The target is an anti-sigma factor antagonist from Desulfobacterales, possibly one domain of a longer protein. The binder is a nanobody, whose three loops (CDR1, CDR2 and CDR3) make the contacts. Nothing here has been tested in an assay: the structures and the effects on binding are all model predictions. Residues are numbered sequentially along each chain.

Target sequence: MELSKKDVDGTVVVSVRGKLDTVAASEFEKYIVEQVDKSENSLIVNMSELIYIASAGLRAVLAATKKLREKQKDILLVGLQKTVKDVFKIAGFLSFCKVFDTEESALEQI

Starting binder sequence: QVQLVESGGGVVQPGRSLRLSCAASGSTSIIDIMGWYRQAPGKQRELVASIFLELDFTNYADSVKGRFTISRDNSKNTMYLQMNSLKPEDTAVYYCYARSISGISISSENVPIYWGQGTQVTVSS

Structure prediction before any mutation:
Amino acid sequence: MELSKKDVDGTVVVSVRGKLDTVAASEFEKYIVEQVDKSENSLIVNMSELIYIASAGLRAVLAATKKLREKQKDILLVGLQKTVKDVFKIAGFLSFCKVFDTEESALEQI
Amino acid sequence: QVQLVESGGGVVQPGRSLRLSCAASGSTSIIDIMGWYRQAPGKQRELVASIFLELDFTNYADSVKGRFTISRDNSKNTMYLQMNSLKPEDTAVYYCYARSISGISISSENVPIYWGQGTQVTVSS
């Protein structure tokens, strides 16, 4: 799993690539929580190059989402590939998450 | 195996309140998500409210936001739905549900969902 970040007009955009498996989930959660703690804005997570997510990864996404919502902010998920989106759907997580096709559409909601 | 038993349904006038309960028994440690669906006559079953238990993270349908509150007791074996300011449109059979997310993969079509038998809520004059 590879993580990177960029700033777009004061909004942090995190990109995650590869596999968000059980081993990677704690690293992902820590990385996102650090961005949440430093940010005054909602967080965009670009998942367009994420090819796999395990249940621990789903849990990490929800944990980070909850923490942001306690600050009246949100995590906006971008570019879920069909296979990964289907895992979110099967788990019942789509009702908890804000999902967008592009970074541009997510930025419009901030 | 998980068993869910709902209670607290009934007939009430518009504007009144009801509190539904859902008691879970059996292998309750496998449950990650609990919540409520409802089904009105001639309509599809719809999500009302849910909670991700580990995080105490709640979600609500737009039609019930600000009126309904999902909660649970300290034992984590009983979940509640407090329904305030009830409307005739809230008339439905309410189903408690529970779900595990353990072992979910792209090919997992049979993710276990446990359902209660349902409790009728009728809001009318």
């Amino acid at each position: 799993m590879e993580l990177s970040k960029k700033d777009v007009d004061g909004t942090v955009v995190v990109s995650v690539r590869g596999k968000l498996d059980t081993v990677a989930a704690s690293e992902f959660e820590k990385y996102i929580v650090e961005q949440v703690d430093k940010s005054e804005n909602s967080l965009i997570v670009n998942m367009s190059e994420l090819i796999y997510i395990a249940s621990a990864g789903l849990r990490a996404v929800l944990a980070a989402t909850k923490k942001l919502r306690e600050k009246q902010k949100d995590i906006l998920l971008v570019g879920l590939q069909k296979t990964v989106k289907d895992v979110f759907k099967i788990a019942g997580f789509l009702s908890f998450c804000k999902v967008f096709d592009t970074e541009e559409s997510a930025l419009e909601q901030i | 195996q998980v068993q869910l038993v709902e209670s607290g349904g009934g007939v009430v006038q518009p504007g009144r309140s009801l509190r539904l309960s859902c008691a879970a028994s059996g292998s309750t440690s496998i449950i990650d998500i609990m919540g409520w669906y409802r089904q009105a006559p001639g309509k599809q079953r719809e999500l009302v409210a849910s909670i991700f238990l580990e995080l105490d993270f709640t979600n609500y349908a737009d039609s019930v936001k600000g009126r309904f509150t999902i909660s649970r007791d300290n034992s984590k074996n009983t979940m509640y739905l407090q329904m305030n300011s009830l409307k005739p449109e809230d008339t439905a059979v309410y189903y408690c549900y529970a779900r595990s997310i353990s072992g979910i993969s792209i090919s997992s079509e049979n993710v276990p969902i446990y359902w209660g038998q349902g409790t009728q809520v009728t809001v009318s004059s």

The modelled site on the target is a greasy helical surface, including L62, A63, V87, I90, A91, F93 and F96, edged by the positive charges of R59, K66 and R69. In the starting design, D32 in CDR1 and E54 in CDR2 form salt bridges with target R59, while I33 in CDR1 rests against F93. Along CDR2, F52 and F57 cover L62 and F96, the backbone of L55 hydrogen-bonds to K66, and the side chain of N59 hydrogen-bonds to the backbone of S95. In CDR3, the R99 side chain hydrogen-bonds to the backbone of I90, and I101, I104, I106 and V111 add nonpolar contacts. This design is the first template.

The first edit is I33F, in CDR1, where I33 touches target F93. The edit may render the binder about as potent as the template, by prediction, so I33 stays. F33 reaches L62 and F96 as well as F93. One nonpolar side chain replaces another, which probably explains the small effect.

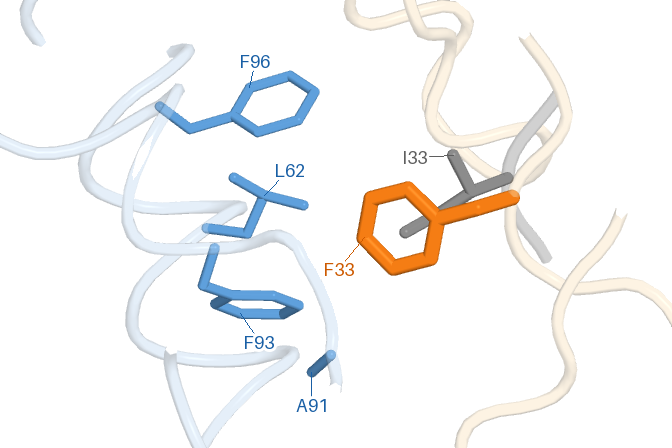
Close-up of I33F, with the old side chain in gray, the new one in orange and target residues L62, A91, F93 and F96 in blue. These views use one predicted model apiece and draw its polar contacts as dashes; the text follows the consensus of the predictions, so the two can differ.

The next design combines three CDR2 edits, F52H+L55I+F57L. F52 lies on R59, L62, F93 and F96; L55 on L62 and A63; F57 on L62, T65, K66, R69 and F96. Within the binding region, this combination is predicted to disfavor binding, and the template is kept. H52 retains only L62 and F93, I55 keeps its backbone hydrogen bond to K66, and L57 loses L62 and K66, although the T58 backbone gains a hydrogen bond to R69. The more polar H52 probably suits this greasy patch less well, but the edits are not separated.

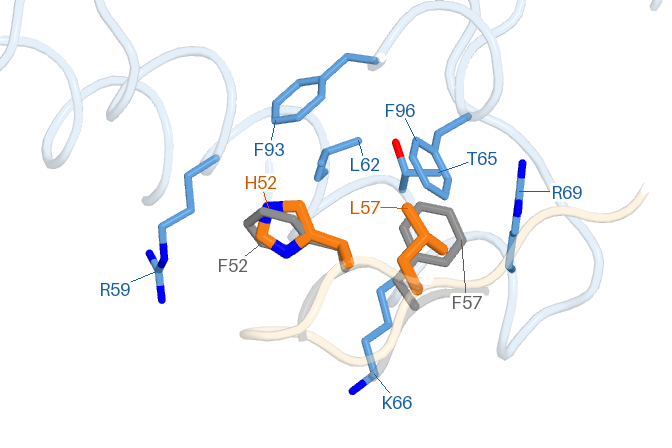
Close-up of F57L and F52H beside target residues R59, L62, T65, K66, R69, F93 and F96.

E54D+N59L+R99E changes three polar contacts: the E54 salt bridge with R59, the N59 side-chain hydrogen bond to the S95 backbone, and the R99 side-chain hydrogen bond to the I90 backbone. Relative to the template, the trio is predicted to weaken the association greatly, and none of it is carried forward. The model finds no dependable pose, so new contacts cannot be read. L59 cannot hydrogen-bond through its side chain and E99 reverses a charge, so either may contribute.

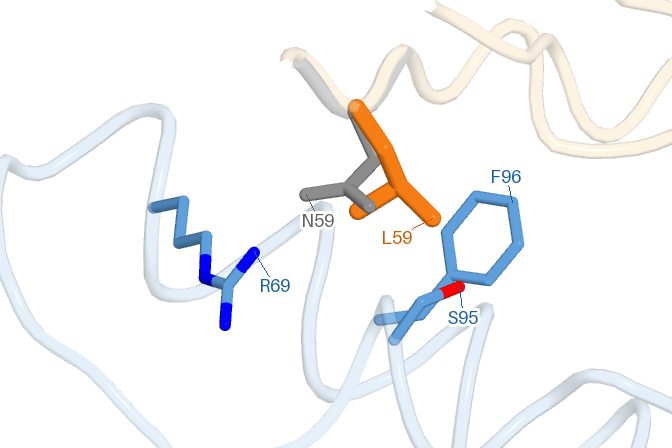
Close-up of N59L, laid onto the earlier design's pose, near target residues R69, S95 and F96.

N59F+S108M returns to N59 and adds a CDR3 edit at S108, which only grazes I90. Entry: N59F+S108M, binder against the target, a predicted regression from the template, which therefore stands. F59 still lies on F96 but has no side-chain hydrogen bond to offer S95, a likely cost. M108 makes only light contact with T83, V87 and I90, and I33 loses F93. The two edits' shares remain unknown.

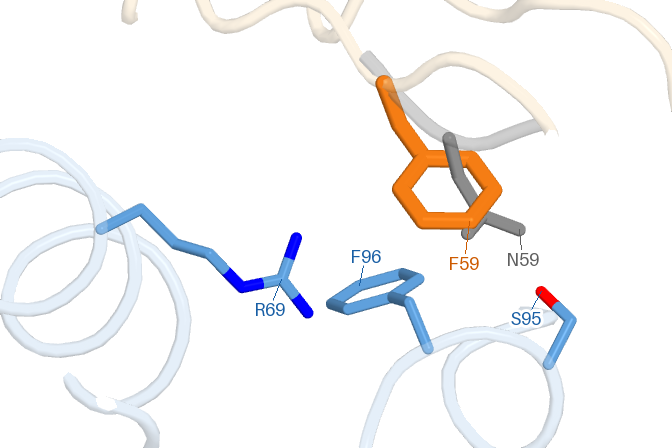
Close-up of N59F near target residues R69, S95 and F96.

D32V+I33F+D56Y joins two CDR1 edits to one in CDR2. D32 has its salt bridge with R59, I33 touches F93, and D56 lightly touches K66. All told, the combined variant is predicted to bind the target far more weakly, and the template is unchanged. No reliable pose emerges. Since I33F alone makes little difference, suspicion falls on the loss of two acidic residues facing a basic rim, though the combination does not prove it.

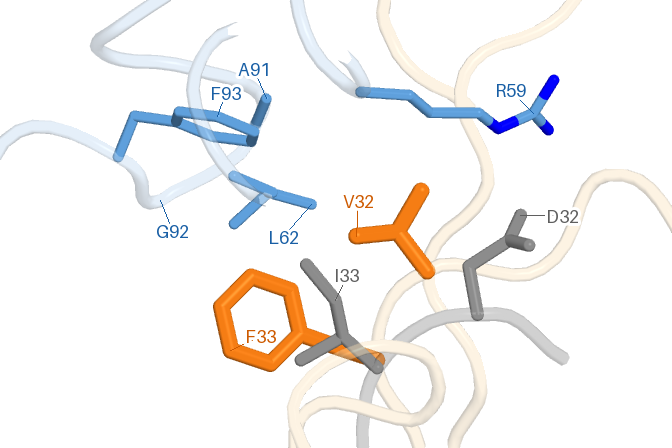
Close-up of I33F and D32V near target residues R59, L62, A91, G92 and F93.

I106L is a single CDR3 edit; I106 rests on target T83 and V87. The edit may render the binder roughly equal to the template in predicted potency, and I106 is retained. L106 keeps T83 but loses V87. The two side chains are alike in size and greasiness, which probably limits the effect.

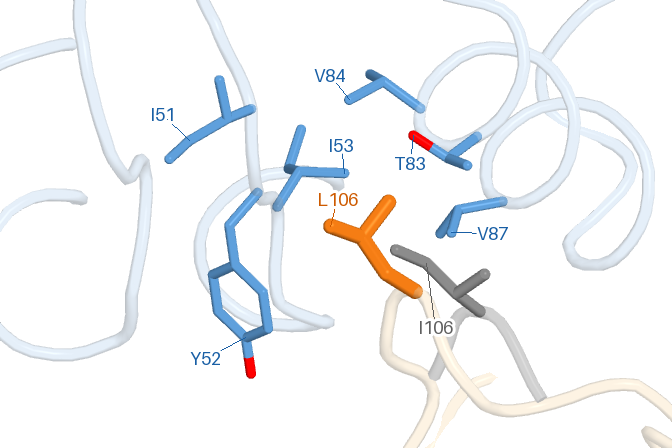
Close-up of I106L near target residues I51, Y52, I53, T83, V84 and V87.

I51Y+F57E places two edits in CDR2. I51 just reaches F96, while F57 spans L62, T65, K66, R69 and F96. Within the binding region, the pair is predicted to have a near-neutral influence on binding, so neither edit is adopted. E57 gives up the broad nonpolar contact for a salt bridge with R69, a plausible exchange of greasy contact for charge pairing. Y51 makes no steady contact, and E54 loses its salt bridge with R59.

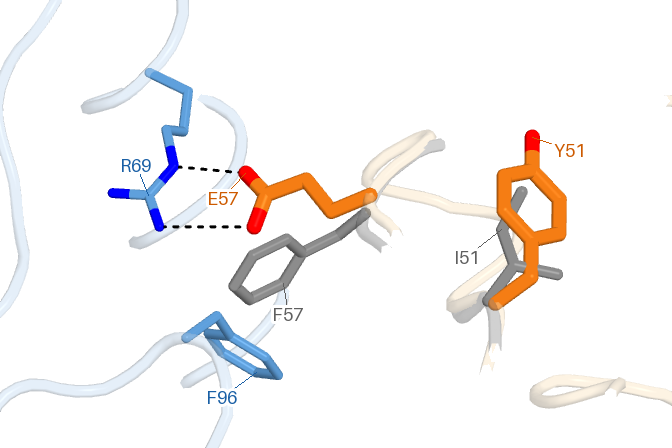
Close-up of F57E and I51Y, with the old binder laid onto the new pose, near target residues R69 and F96.

I33F+F57L pairs two edits already seen, but not together. I33 touches F93, and F57 covers L62, T65, K66, R69 and F96. Relative to the template, the pair is predicted to strengthen the association, and both edits are carried forward. F33 now lies on L62 and F96; L57 touches the same five residues as F57 did, and the T58 backbone gains a hydrogen bond to R69. Smaller L57 may fit better beside the aromatic F33, since I33F alone does little.

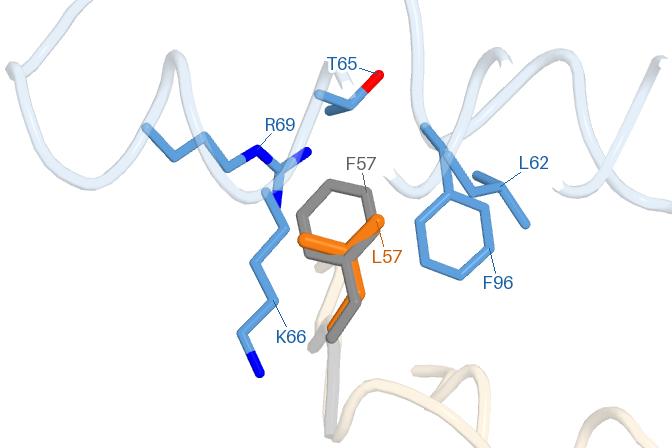
Close-up of F57L near target residues L62, T65, K66, R69 and F96.

F33R+L55S tests the new template. F33 rests on L62 and F96; L55 lies on L62, A63 and K66 and hydrogen-bonds to K66 through its backbone. Entry: F33R+L55S, binder against the target, a large predicted regression from the template, so F33 and L55 remain. No trustworthy pose is found. A charged R33 and a small, polar S55 are both poor replacements for greasy side chains, though their effects are not separated.

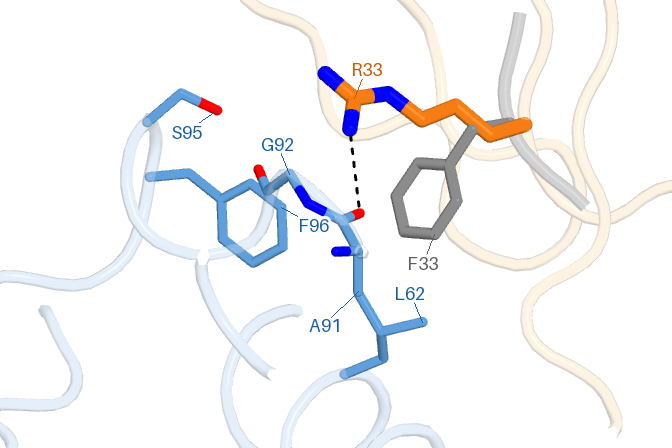
Close-up of F33R near target residues L62, A91, G92, S95 and F96.

I104F+S107N lies in CDR3. I104 touches S55, I90 and A91, while S107 has no steady contact. All told, the double variant is predicted to bind the target about as strongly as the template, which is kept. F104 meets V87 and I90 instead, and N107 still touches nothing steadily. Swapping one nonpolar contact set for another probably leaves little net change.

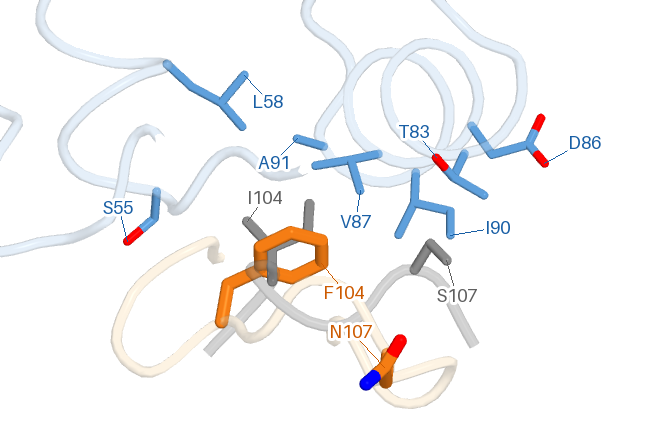
Close-up of I104F and S107N near target residues S55, L58, T83, D86, V87, I90 and A91.

E54D+L57F+R99Y alters the salt bridge with R59, the leucine contact with L62, T65, K66, R69 and F96, and the R99 side-chain hydrogen bond to the I90 backbone. The trio may render the binder much less potent than the template, by prediction, and is dropped. The pose shifts. D54 still pairs with R59, and the Y99 side chain hydrogen-bonds to the A91 backbone, but F57 loses T65 and R69, and F33 loses F96. The shorter D54 may pull the loop out of place, although any of the three edits could be responsible.

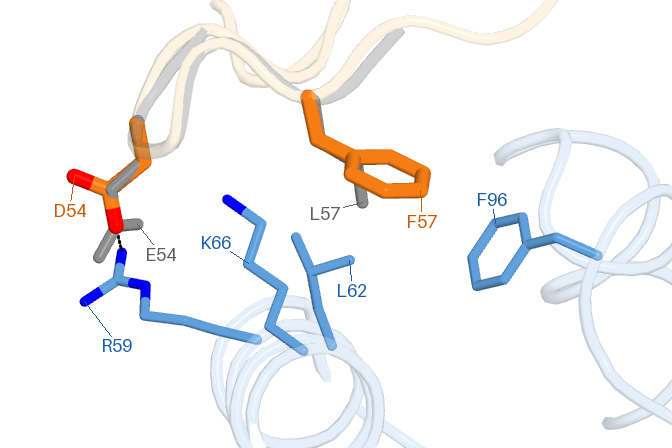
Close-up of L57F and E54D, with the old binder laid onto the new pose, near target residues R59, L62, K66 and F96.

I104V+S105G trims two neighboring CDR3 side chains. I104 touches S55, I90 and A91; S105 hydrogen-bonds to Y52 and also lies against Y52 and A54. Within the binding region, the pair is predicted to have little influence on binding, and the template stays. V104 reaches V87 only, while the G105 backbone hydrogen-bonds to Y52. That bond may offset some of the lost contact.

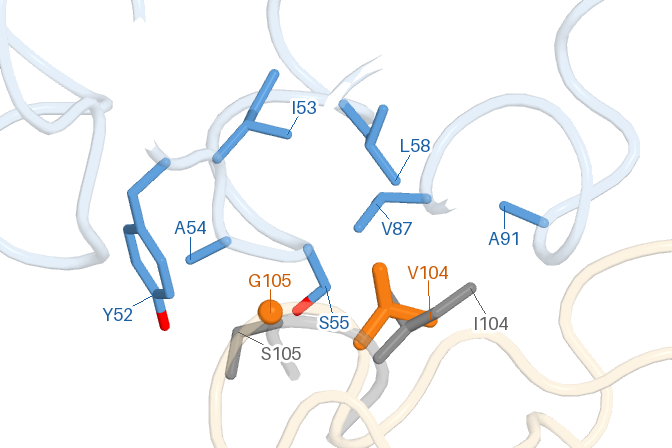
Close-up of I104V and S105G near target residues Y52, I53, A54, S55, L58, V87 and A91.

L55R puts a positive charge in CDR2, where L55 lies on L62, A63 and K66 and its backbone hydrogen-bonds to K66. Relative to the template, the edit is predicted to leave the association about unchanged, so L55 stays. R55 keeps A63 and forms a salt bridge with target E29, but the backbone bond to K66 goes. The new charge pair probably offsets what is lost.

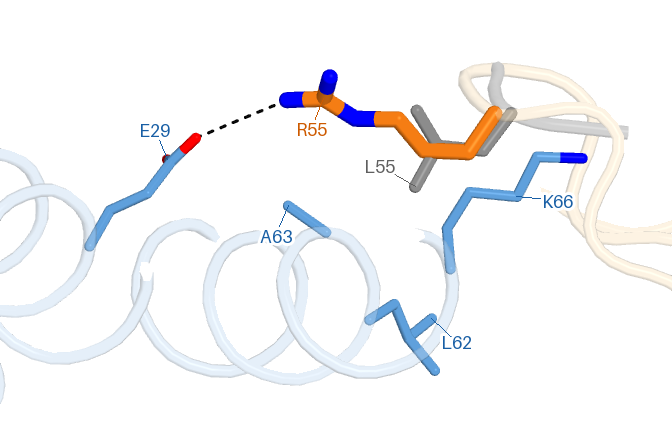
Close-up of L55R near target residues E29, L62, A63 and K66.

I104G removes the whole side chain at a position that touches S55, I90 and A91. Entry: I104G, binder against the target, a predicted improvement on the template, and G104 is carried forward. The G104 backbone now hydrogen-bonds to S55, as does that of S102; F52 gains F96 and R99 gains G92. With no side chain in the way, the loop can probably come closer to S55, something neither F104 nor V104 achieves.

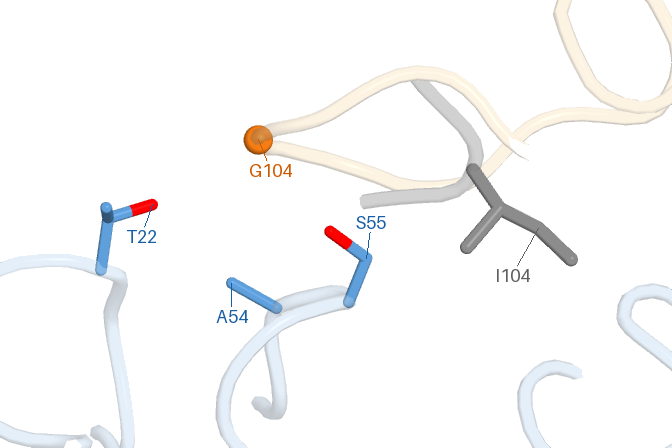
Close-up of I104G, with the old binder laid onto the new pose, near target residues T22, A54 and S55.

L57F reverses one of the edits now in the template, at a position touching L62, T65, K66, R69 and F96. All told, the L57F variant is predicted to bind the target more weakly, and L57 remains. F57 touches the same five residues, but the T58 backbone loses its hydrogen bond to R69. The bulkier ring may disturb the neighboring backbone.

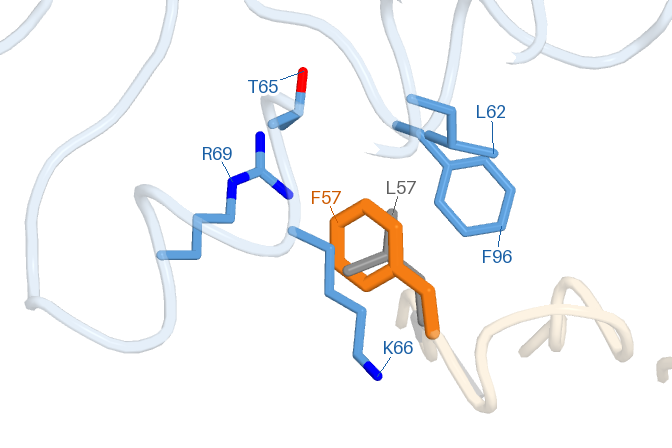
Close-up of L57F near target residues L62, T65, K66, R69 and F96.

D32T+I51T+S105V spans all three loops. D32 has its salt bridge with R59, I51 only grazes F96, and S105 lies on Y52. The trio may render the binder more potent than the template, by prediction, and all three edits are carried forward. T32 and V105 make only light contact with R59 and Y52, and T51 still grazes F96. F52 gains F93, I106 gains A91, and the G103 backbone hydrogen-bonds to S55, while N59 loses packing on S95. The contacts do not clearly explain the gain, nor which edit brings it.

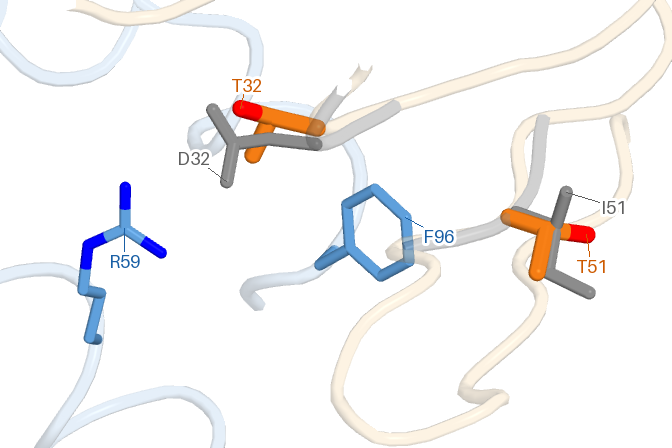
Close-up of D32T and I51T near target residues R59 and F96.

I101L+V105E+S108P makes three CDR3 edits. I101 touches A91 and F93, V105 lightly touches Y52, and S108 lightly touches I90. Within the binding region, the trio is predicted to disfavor binding, so the template is kept. L101 trades A91 for S55, E105 still only grazes Y52, and P108 gains firmer contact with I90. Rigid proline may constrain the loop, but the contacts do not settle the matter.

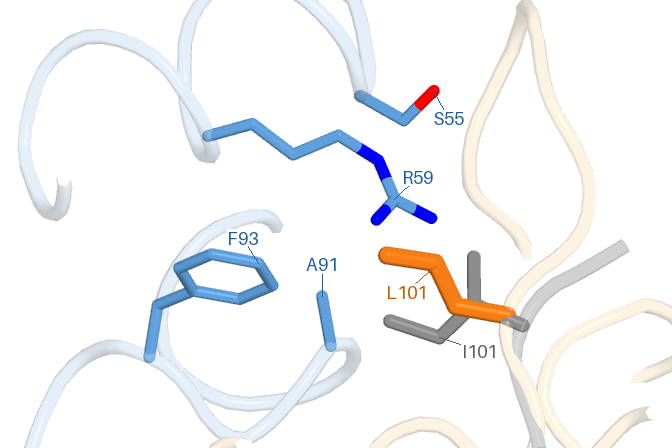
Close-up of I101L near target residues S55, R59, A91 and F93.

V105E+I113L keeps one of those edits and adds I113L, at a site with no steady target contact. Relative to the template, the pair is predicted to leave the association about the same, and neither edit is adopted. E105 rests more fully on Y52, and L113 still touches nothing steadily. Position 113's distance from the target fits the small effect.

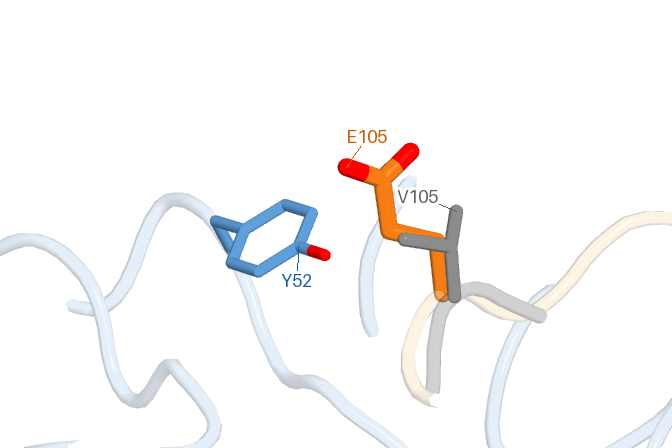
Close-up of V105E near target residue Y52.

V105E alone isolates the change beside Y52, which V105 touches only lightly. Entry: V105E, binder against the target, no clear predicted change from the template, and V105 stays. E105 again lies on Y52, while the G103 backbone loses its bond to S55 and I106 loses A91. The gain and losses may roughly cancel. By itself, then, V105E is unlikely to account for the weaker triple variant.

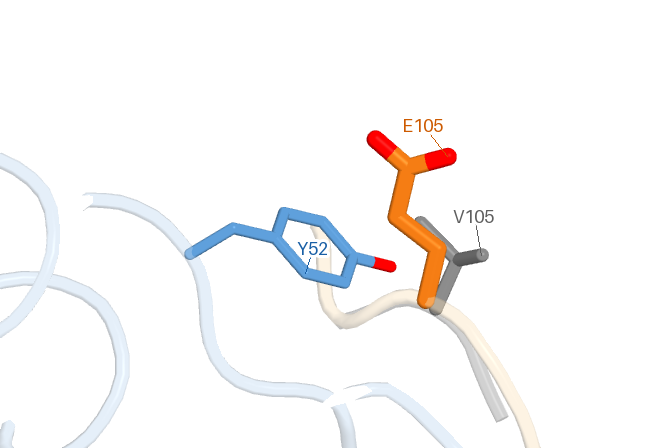
Close-up of V105E near target residue Y52.

The best design overall is therefore the template carrying I33F, F57L, I104G, D32T, I51T and S105V, predicted to bind far more strongly than the starting design.

Final binder sequence: QVQLVESGGGVVQPGRSLRLSCAASGSTSIITFMGWYRQAPGKQRELVASTFLELDLTNYADSVKGRFTISRDNSKNTMYLQMNSLKPEDTAVYYCYARSISGGVISSENVPIYWGQGTQVTVSS

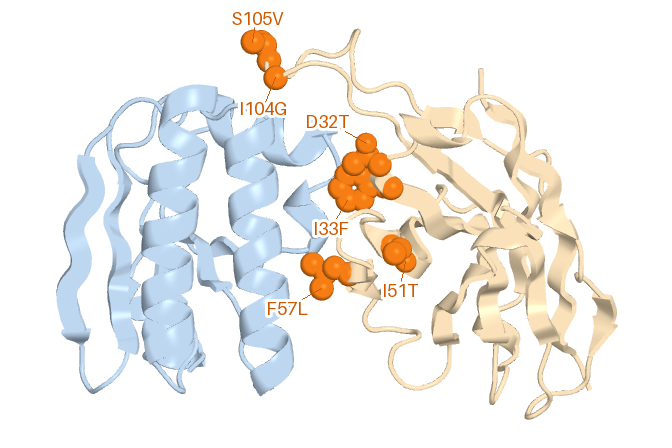
The whole final complex, with the target in pale blue, the binder in pale orange and the side chains that differ from the start as orange spheres.

For this target, the predictions favor a greasy CDR2 center framed by a few polar anchors. F52 and L57 cover L62 and F96, with F33 beside them. Leucine at 57 has the clearest support, because restoring phenylalanine weakens the predicted binding; F33 shows its benefit only together with L57. Arginine at 33 is best avoided, though it was tried only alongside L55S. Position 55 tolerates arginine, which can pair with E29, while serine there remains suspect.

Among the polar positions, E54 pairs with R59, N59 can hydrogen-bond to the S95 backbone, and R99 to the I90 backbone. Keeping all three is the cautious choice: every set of edits that replaced E54 or R99 did much worse, and both that replaced N59 did worse, but none of these changes was tested alone. D32 seems dispensable when T32 arrives with T51 and V105.

In CDR3, small is better at 104, where glycine lets the backbone meet S55. Nonpolar side chains suit 101 and 106, and leucine does about as well as isoleucine at 106. Position 105 is permissive, accepting valine or glutamate beside Y52. What the predictions advise against is bulk at 57, charge at 33, and altering several polar anchors at once.